Scientist: A tryptophan in a target loop stands out at this site, with nanobody framework residues gathered around it. The target is an Htaa domain-containing protein from Aurantimicrobium.

Its sequence is: MSGYQLQWGIKDSLLGYLRGIEDGLIEADSPAVFEGNLFTFSEDGAASNFDAGTATGTLQFLGTAKLSGHWGMMNIVLKNPLVELQNGVGTLLIAQGGILSPETLVPFVKLERIGDSNEYRTSLTAEGRLVLGEQYQVGQELNPLTLAAV

The starting nanobody, our binder, is: QVQLVETGGGLVQPGGSLRLSCTASGFTFSDYQMNWVRQAPGKGLEWLSRIDGVSGGTKYADSVKGRFTISRDNAKNTLYLQMNSLQPDDTAVYFCARFPMSLDDDGRAYISWGQGTQVTVSS

How do they meet?

Colleague: Every structure and binding outcome here is computed, and none is measured. Numbering runs sequentially along each chain, without an antibody scheme. That tryptophan, target W71, lies against binder L45, I111 and W113. The binder's CDR1 and CDR2 loops make backbone hydrogen bonds to target E134, while CDR3 reaches target Y17, M73, M74 and Q135.

Scientist: Binder Q33 touches target G133 and hydrogen-bonds to E134, while binder I111 rests on target H70 and W71. Is Q33Y with I111L beneficial, detrimental or neutral?

Colleague: Detrimental, by prediction. No reliable pose emerges, so contacts can't explain the loss or assign it to either mutation.

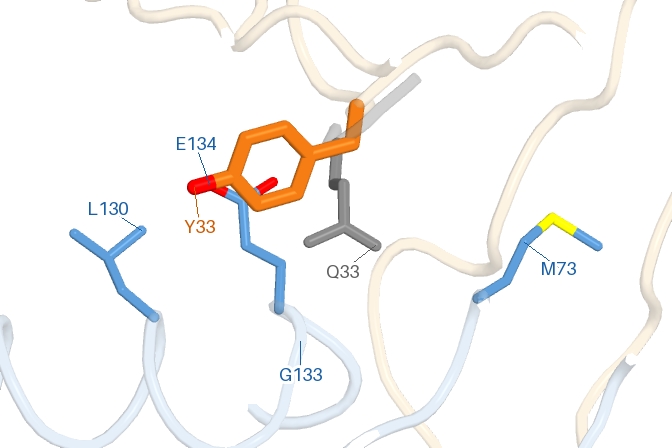
Q33Y near target M73, L130, G133 and E134, with the old side chain gray, the new one orange and target residues blue. Only one of the repeated predictions is pictured each time, with dashes for its possible hydrogen bonds; only those that persist from model to model count as bonds in the text.

Scientist: Binder V54 makes a backbone hydrogen bond to target E134, and binder S102 has no steady partner. Is the V54R, S102R mutant worse at binding than the running best?

Colleague: No, they're predicted to be comparable, and the starting design stays. Binder R54 loses that bond and approaches the similarly charged target R129, while binder R102 grazes target Q135 and Y136. Small gains and losses may cancel.

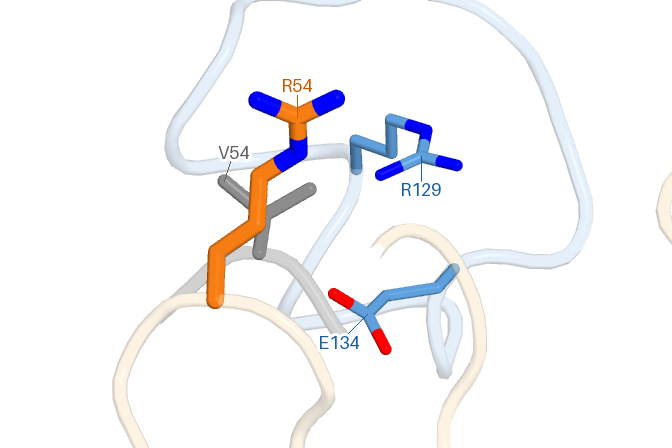
V54R with target R129 and E134.

Scientist: Binder S55 sits against target L130, and binder I111 against target H70 and W71. True or false: the S55G, I111F mutant binds less tightly than the running best.

Colleague: True, it's predicted to bind less tightly. Its placement is uncertain, so crowding by the larger phenylalanine is only a guess.

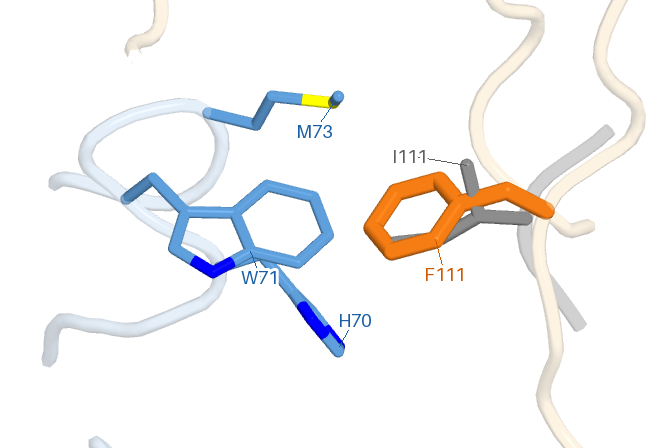
I111F with target H70, W71 and M73.

Scientist: In CDR3, F99 contacts target M73, M74 and Q135, and binder P100 just brushes that glutamine. Does F99L with P100Y strengthen the binder's hold?

Colleague: Yes, predicted binding strengthens, and this becomes the running best. Binder L99 keeps those partners and adds target H70, while binder Y100 stays peripheral. Binder M101 also settles against target Q135. Leucine may fit beside the methionines better than a rigid ring, or replacing proline may relax the loop; the effects aren't separated.

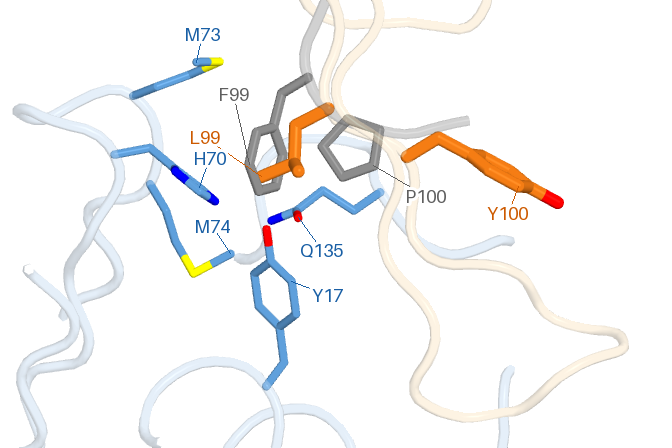
F99L and P100Y with target Y17, H70, M73, M74 and Q135.

Scientist: Binder Q33 now lies against target G133 and E134, and binder G107 skims target S13 and Y17. Give me a call on Q33M with G107I: keep, cut or indifferent?

Colleague: Cut; modelled binding worsens. Binder I107 reaches helical target residues S13, L14 and Y17, but binder M33 loses the hydrogen bond to target E134, and binder D31 loses its bond to target R129. The added packing may not repay those polar losses.

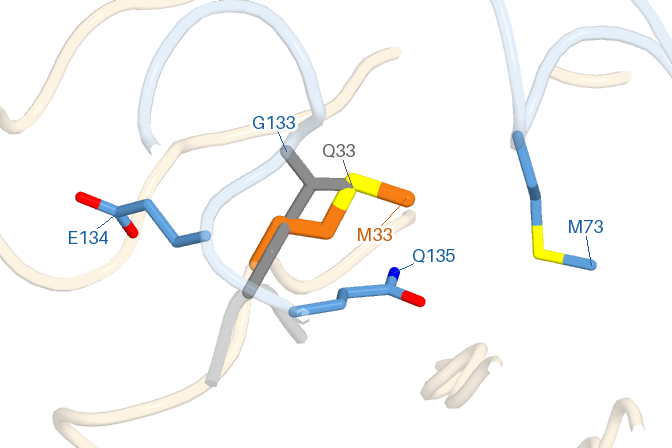
Q33M with target M73, G133, E134 and Q135.

Scientist: Binder G53 makes a backbone hydrogen bond to target E134, and binder L103 leans on target Y136 and Q137. Choose a label for G53R with L103G: beneficial, detrimental or neutral.

Colleague: Detrimental, as computed. Binder R53 forms a salt bridge with target E134 but sits near positive R129, and binder V54 loses its hydrogen bond. Binder G103 trades packing for a backbone bond to target K11. Repulsion or a floppier CDR3 could outweigh the salt bridge.

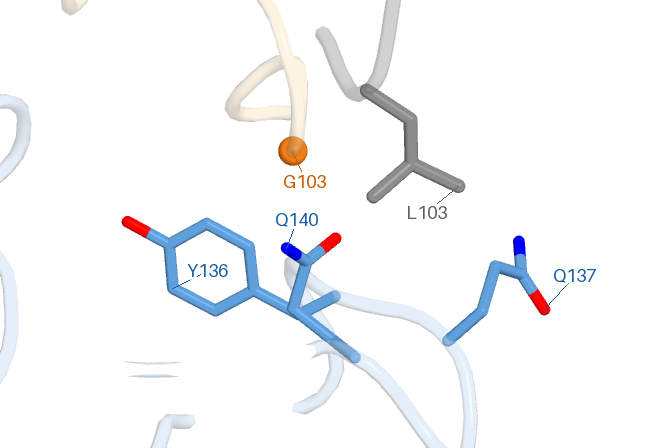
L103G with target Y136, Q137 and Q140.

Scientist: N35 in CDR1 touches target M73, and D106 in CDR3 hardly reaches target S13. Is the N35F, D106Y mutant worse than the running best?

Colleague: Yes, it's predicted to be worse. Binder F35 still meets target M73, while binder Y106 finds no lasting partner. The contacts don't clearly explain the decline.

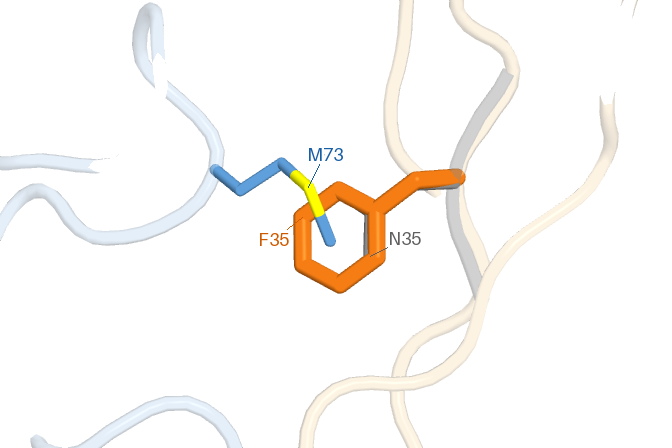
N35F with target M73.

Scientist: Binder Y32 grazes target R129 and E134, and binder A97 contacts target M73. True or false: the Y32W, A97V mutant binds less tightly than the running best.

Colleague: False; predicted binding is roughly equal, and neither mutation is kept. Binder W32 lies against target E134 and Q135, and binder V97 stays on target M73. Extra bulk seems tolerated here without paying off.

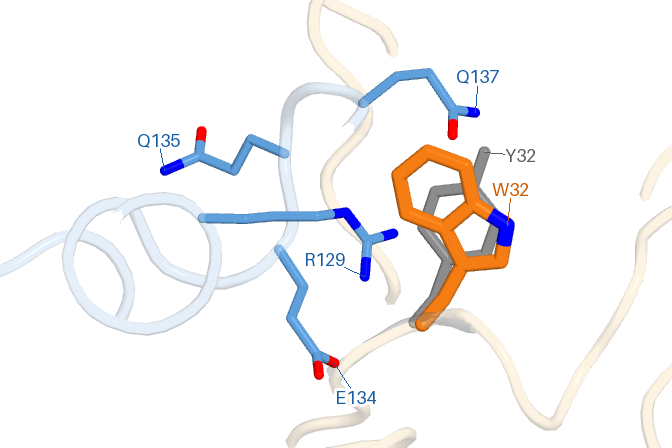
Y32W with target R129, E134, Q135 and Q137.

Scientist: Binder N35 rests on target M73, while R50 in CDR2 lightly touches target M73 and N75. Does N35T with R50K strengthen the hold?

Colleague: No, predicted binding gets far weaker. Binder T35 scarcely reaches target M73, and binder K50 has no stable contact. Both side chains are shorter, which may leave that methionine poorly enclosed.

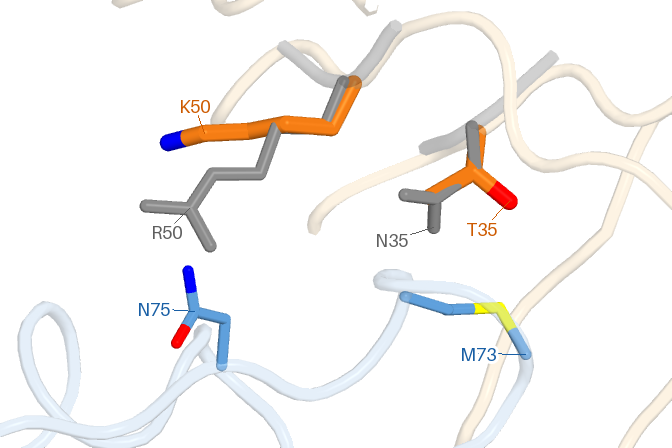
N35T and R50K with target M73 and N75.

Scientist: Binder Q33 meets target G133 and E134, and binder I111 meets target H70. Keep, cut or indifferent on Q33T with I111S?

Colleague: Cut; computed binding worsens sharply. There is no trustworthy pose to interpret, though serine would offer the target histidine much less nonpolar surface than isoleucine does.

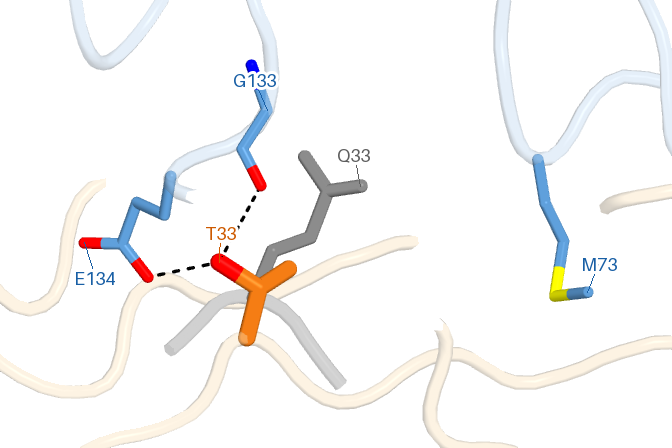
Q33T with target M73, G133 and E134.

Scientist: Take binder Q33 again, hydrogen-bonded to target E134, and binder G107, at the edge of target S13 and Y17. Is Q33E with G107I beneficial, detrimental or neutral?

Colleague: The prediction is detrimental. Binder E33 keeps the backbone bond but puts a negative charge beside target E134, probably at a cost. Binder I107 again lies on the target helix, while binder D31 loses its bond to target R129 and binder L99 loses packing against target M74 and Q135.

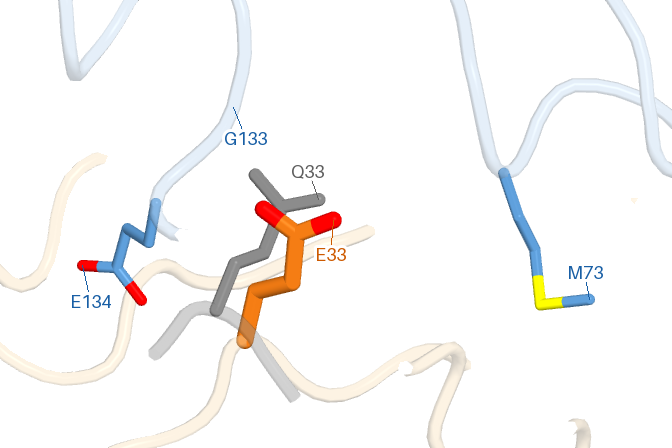
Q33E with target M73, G133 and E134.

Scientist: Binder M101 nestles among target L14, Y17, Q135 and Y136, and binder D106 brushes target S13. Does the M101Y, D106Y mutant bind worse than the running best?

Colleague: Yes, worse in the prediction. Binder Y101 keeps those neighbors and adds hydrogen bonds to target S13 and L14, while binder Y106 has no steady contact. Burying a hydroxyl may cost more than the bonds return, but D106Y, shared with an earlier losing mutant, could equally be responsible.

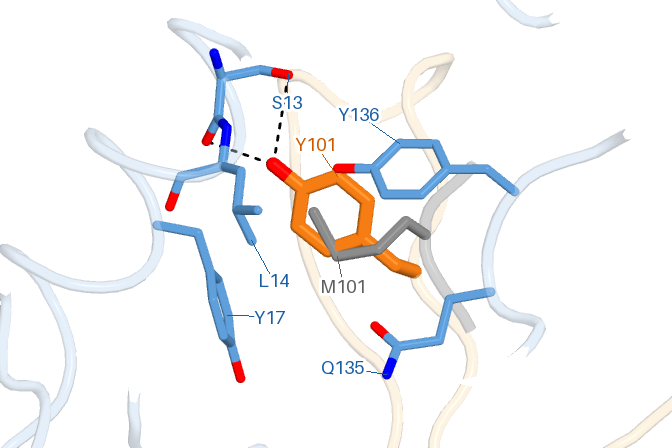
M101Y with target S13, L14, Y17, Q135 and Y136.

Scientist: Binder N35 and L99 both touch target M73, and the leucine also meets target H70, M74 and Q135. True or false: the N35L, L99D mutant binds less tightly than the running best.

Colleague: True, it's expected to bind far less tightly. No dependable pose results. A plausible cause is the cost of stripping water from a charged aspartate to place it beside the target's methionines.

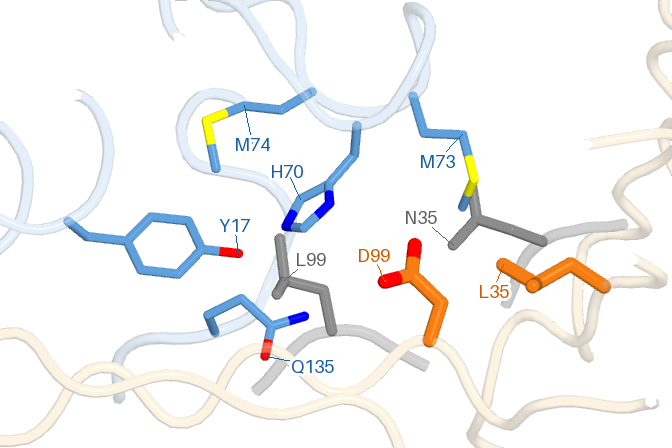
L99D and N35L with target Y17, H70, M73, M74 and Q135.

Scientist: Binder M101 contacts target L14, Y17, Q135 and Y136, and binder L103 contacts target Y136 and Q137. Does M101L with L103D strengthen the hold?

Colleague: Yes, predicted binding strengthens greatly, and both mutations join the running best. Binder L101 fits against target Y17, M74, Q135 and Y136. Binder L99 gives up some packing, but both leucines now make backbone hydrogen bonds to target Q135. Binder D103 only skims target K11, Y136 and Q140. Leucine may seat the loop better, and aspartate may suit an exposed spot near lysine, though neither can be credited alone.

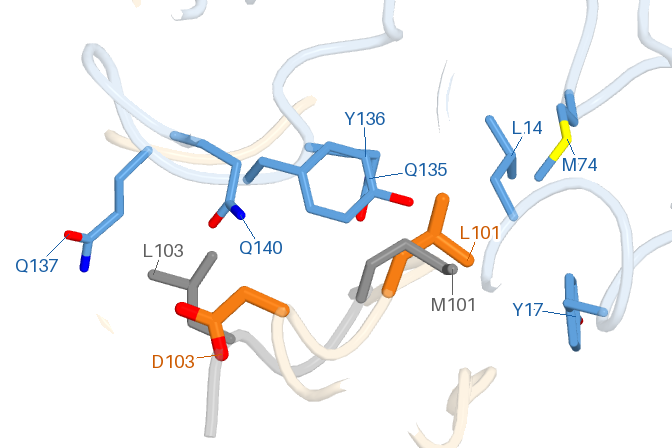
M101L and L103D with target Y17, M74, Q135, Y136 and Q140.

Scientist: Binder V54 bonds through backbone to target E134, and binder G107 grazes target S13 and Y17. Your call on V54R with G107I: keep, cut or indifferent?

Colleague: Cut; predicted binding worsens. Binder R54 keeps its bond but approaches positive target R129. Binder I107 presses on target S13 and Y17, while binder L101 loses target Y136. Since V54R was tolerated in another pairing, I suspect the isoleucine disturbs CDR3.

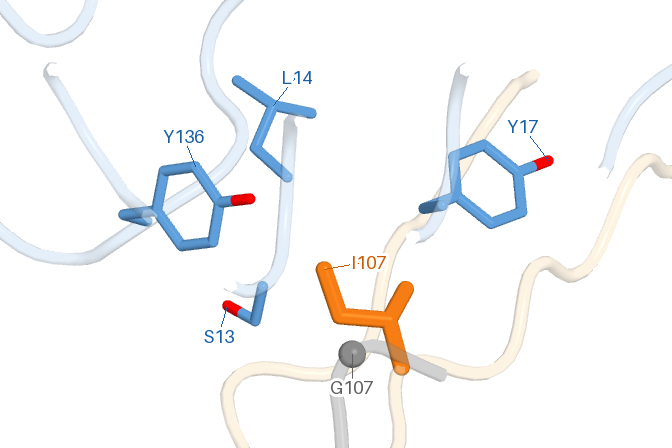
G107I with target S13, L14, Y17 and Y136.

Scientist: Binder Y32 lightly touches target R129 and E134, and binder V54 hydrogen-bonds to that glutamate. Which label fits Y32H with V54K: beneficial, detrimental or neutral?

Colleague: Neutral, as modelled, so the running best stands. Binder H32 brushes target E134, and binder K54 preserves the backbone bond, which probably depends little on the side chain.

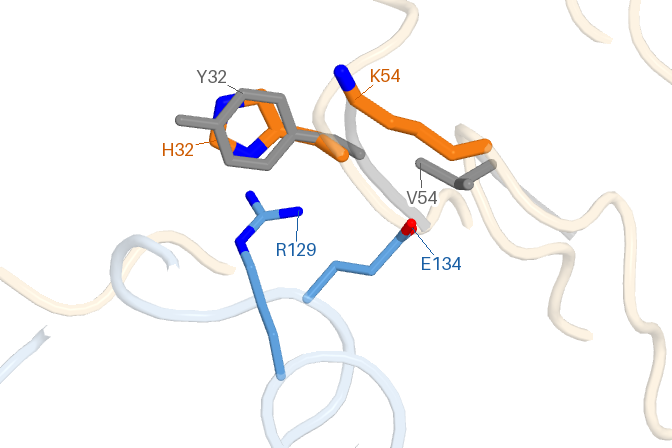
V54K and Y32H with target R129 and E134.

Scientist: Binder G53 hydrogen-bonds to target E134, and binder G107 skims target S13 and Y17. Is the G53S, G107I mutant worse than the running best?

Colleague: Yes, its computed binding is worse. Binder S53 adds a hydrogen bond to target E134, and binder I107 covers target S13, L14 and Y17. Yet binder V54 loses its bond, and binder L101 again loses target Y136. The glycines may permit loop shapes their neighbors need.

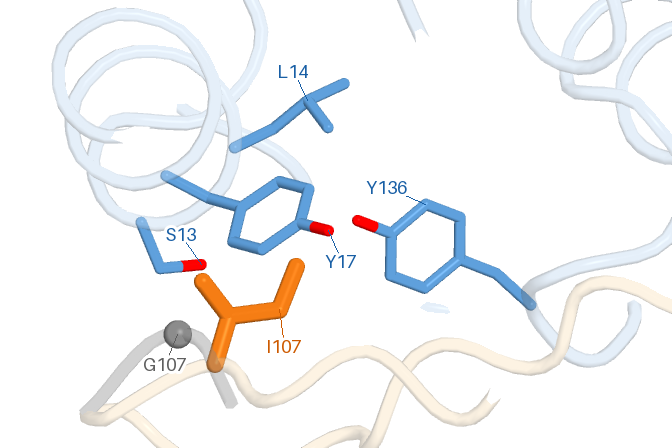
G107I with target S13, L14, Y17 and Y136.

Scientist: Binder S102 only just reaches target Y136, as binder D104 does target S13. True or false: the S102T, D104Y mutant binds less tightly than the running best.

Colleague: True, by prediction. Binder T102 grazes target S13, and binder Y104 has no settled partner. Binder L99 and L101 both lose their backbone bonds to target Q135, suggesting that peripheral residues help position the loop.

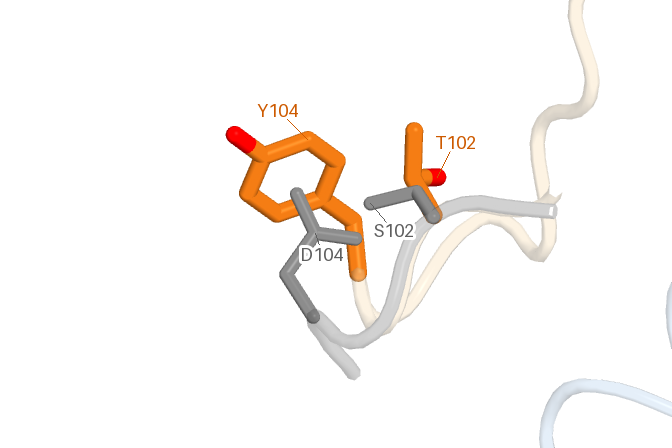
Close-up of binder mutations S102T and D104Y.

Scientist: Which design is best overall?

Colleague: The one carrying F99L, P100Y, M101L and L103D. It is predicted to bind far better than the start, with a confidently modelled interface.

Its sequence is: QVQLVETGGGLVQPGGSLRLSCTASGFTFSDYQMNWVRQAPGKGLEWLSRIDGVSGGTKYADSVKGRFTISRDNAKNTLYLQMNSLQPDDTAVYFCARLYLSDDDDGRAYISWGQGTQVTVSS

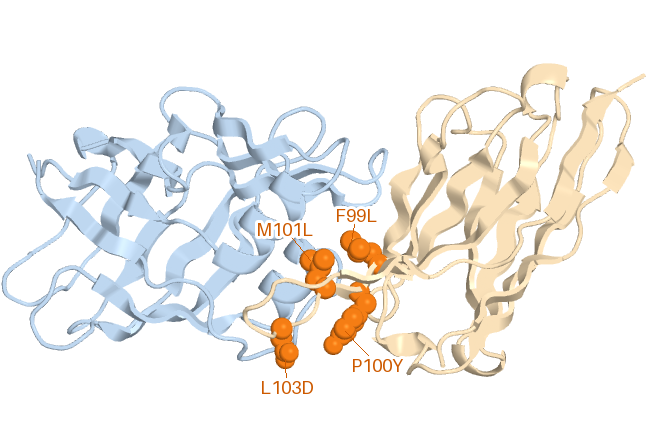
The final complex, with the target pale blue, the binder pale orange and side chains that differ from the start as orange spheres.

Scientist: What does this target want from a binder?

Colleague: The predictions favor leucines at binder 99 and 101, meeting target M74 and making backbone bonds to Q135, alongside binder Y100 and D103. They favor keeping hydrophobic binder V37, L45, W47 and W113 around target W71, binder I111 on target H70, and binder N35 and R50 near target M73. Target E134 is best met by neutral binder Q33 and backbone bonds from binder G53 and V54, though binder positions 32 and 54 tolerate some variety.

Because the mutations come in pairs, single-position lessons are inferences. Still, the predictions argue against acids at binder 33 or 99, shortening 35 and 50 together, tyrosine at 104 or 106, and isoleucine in place of G107. Extra contacts seem worth little when they disturb the ones already holding the loops in place.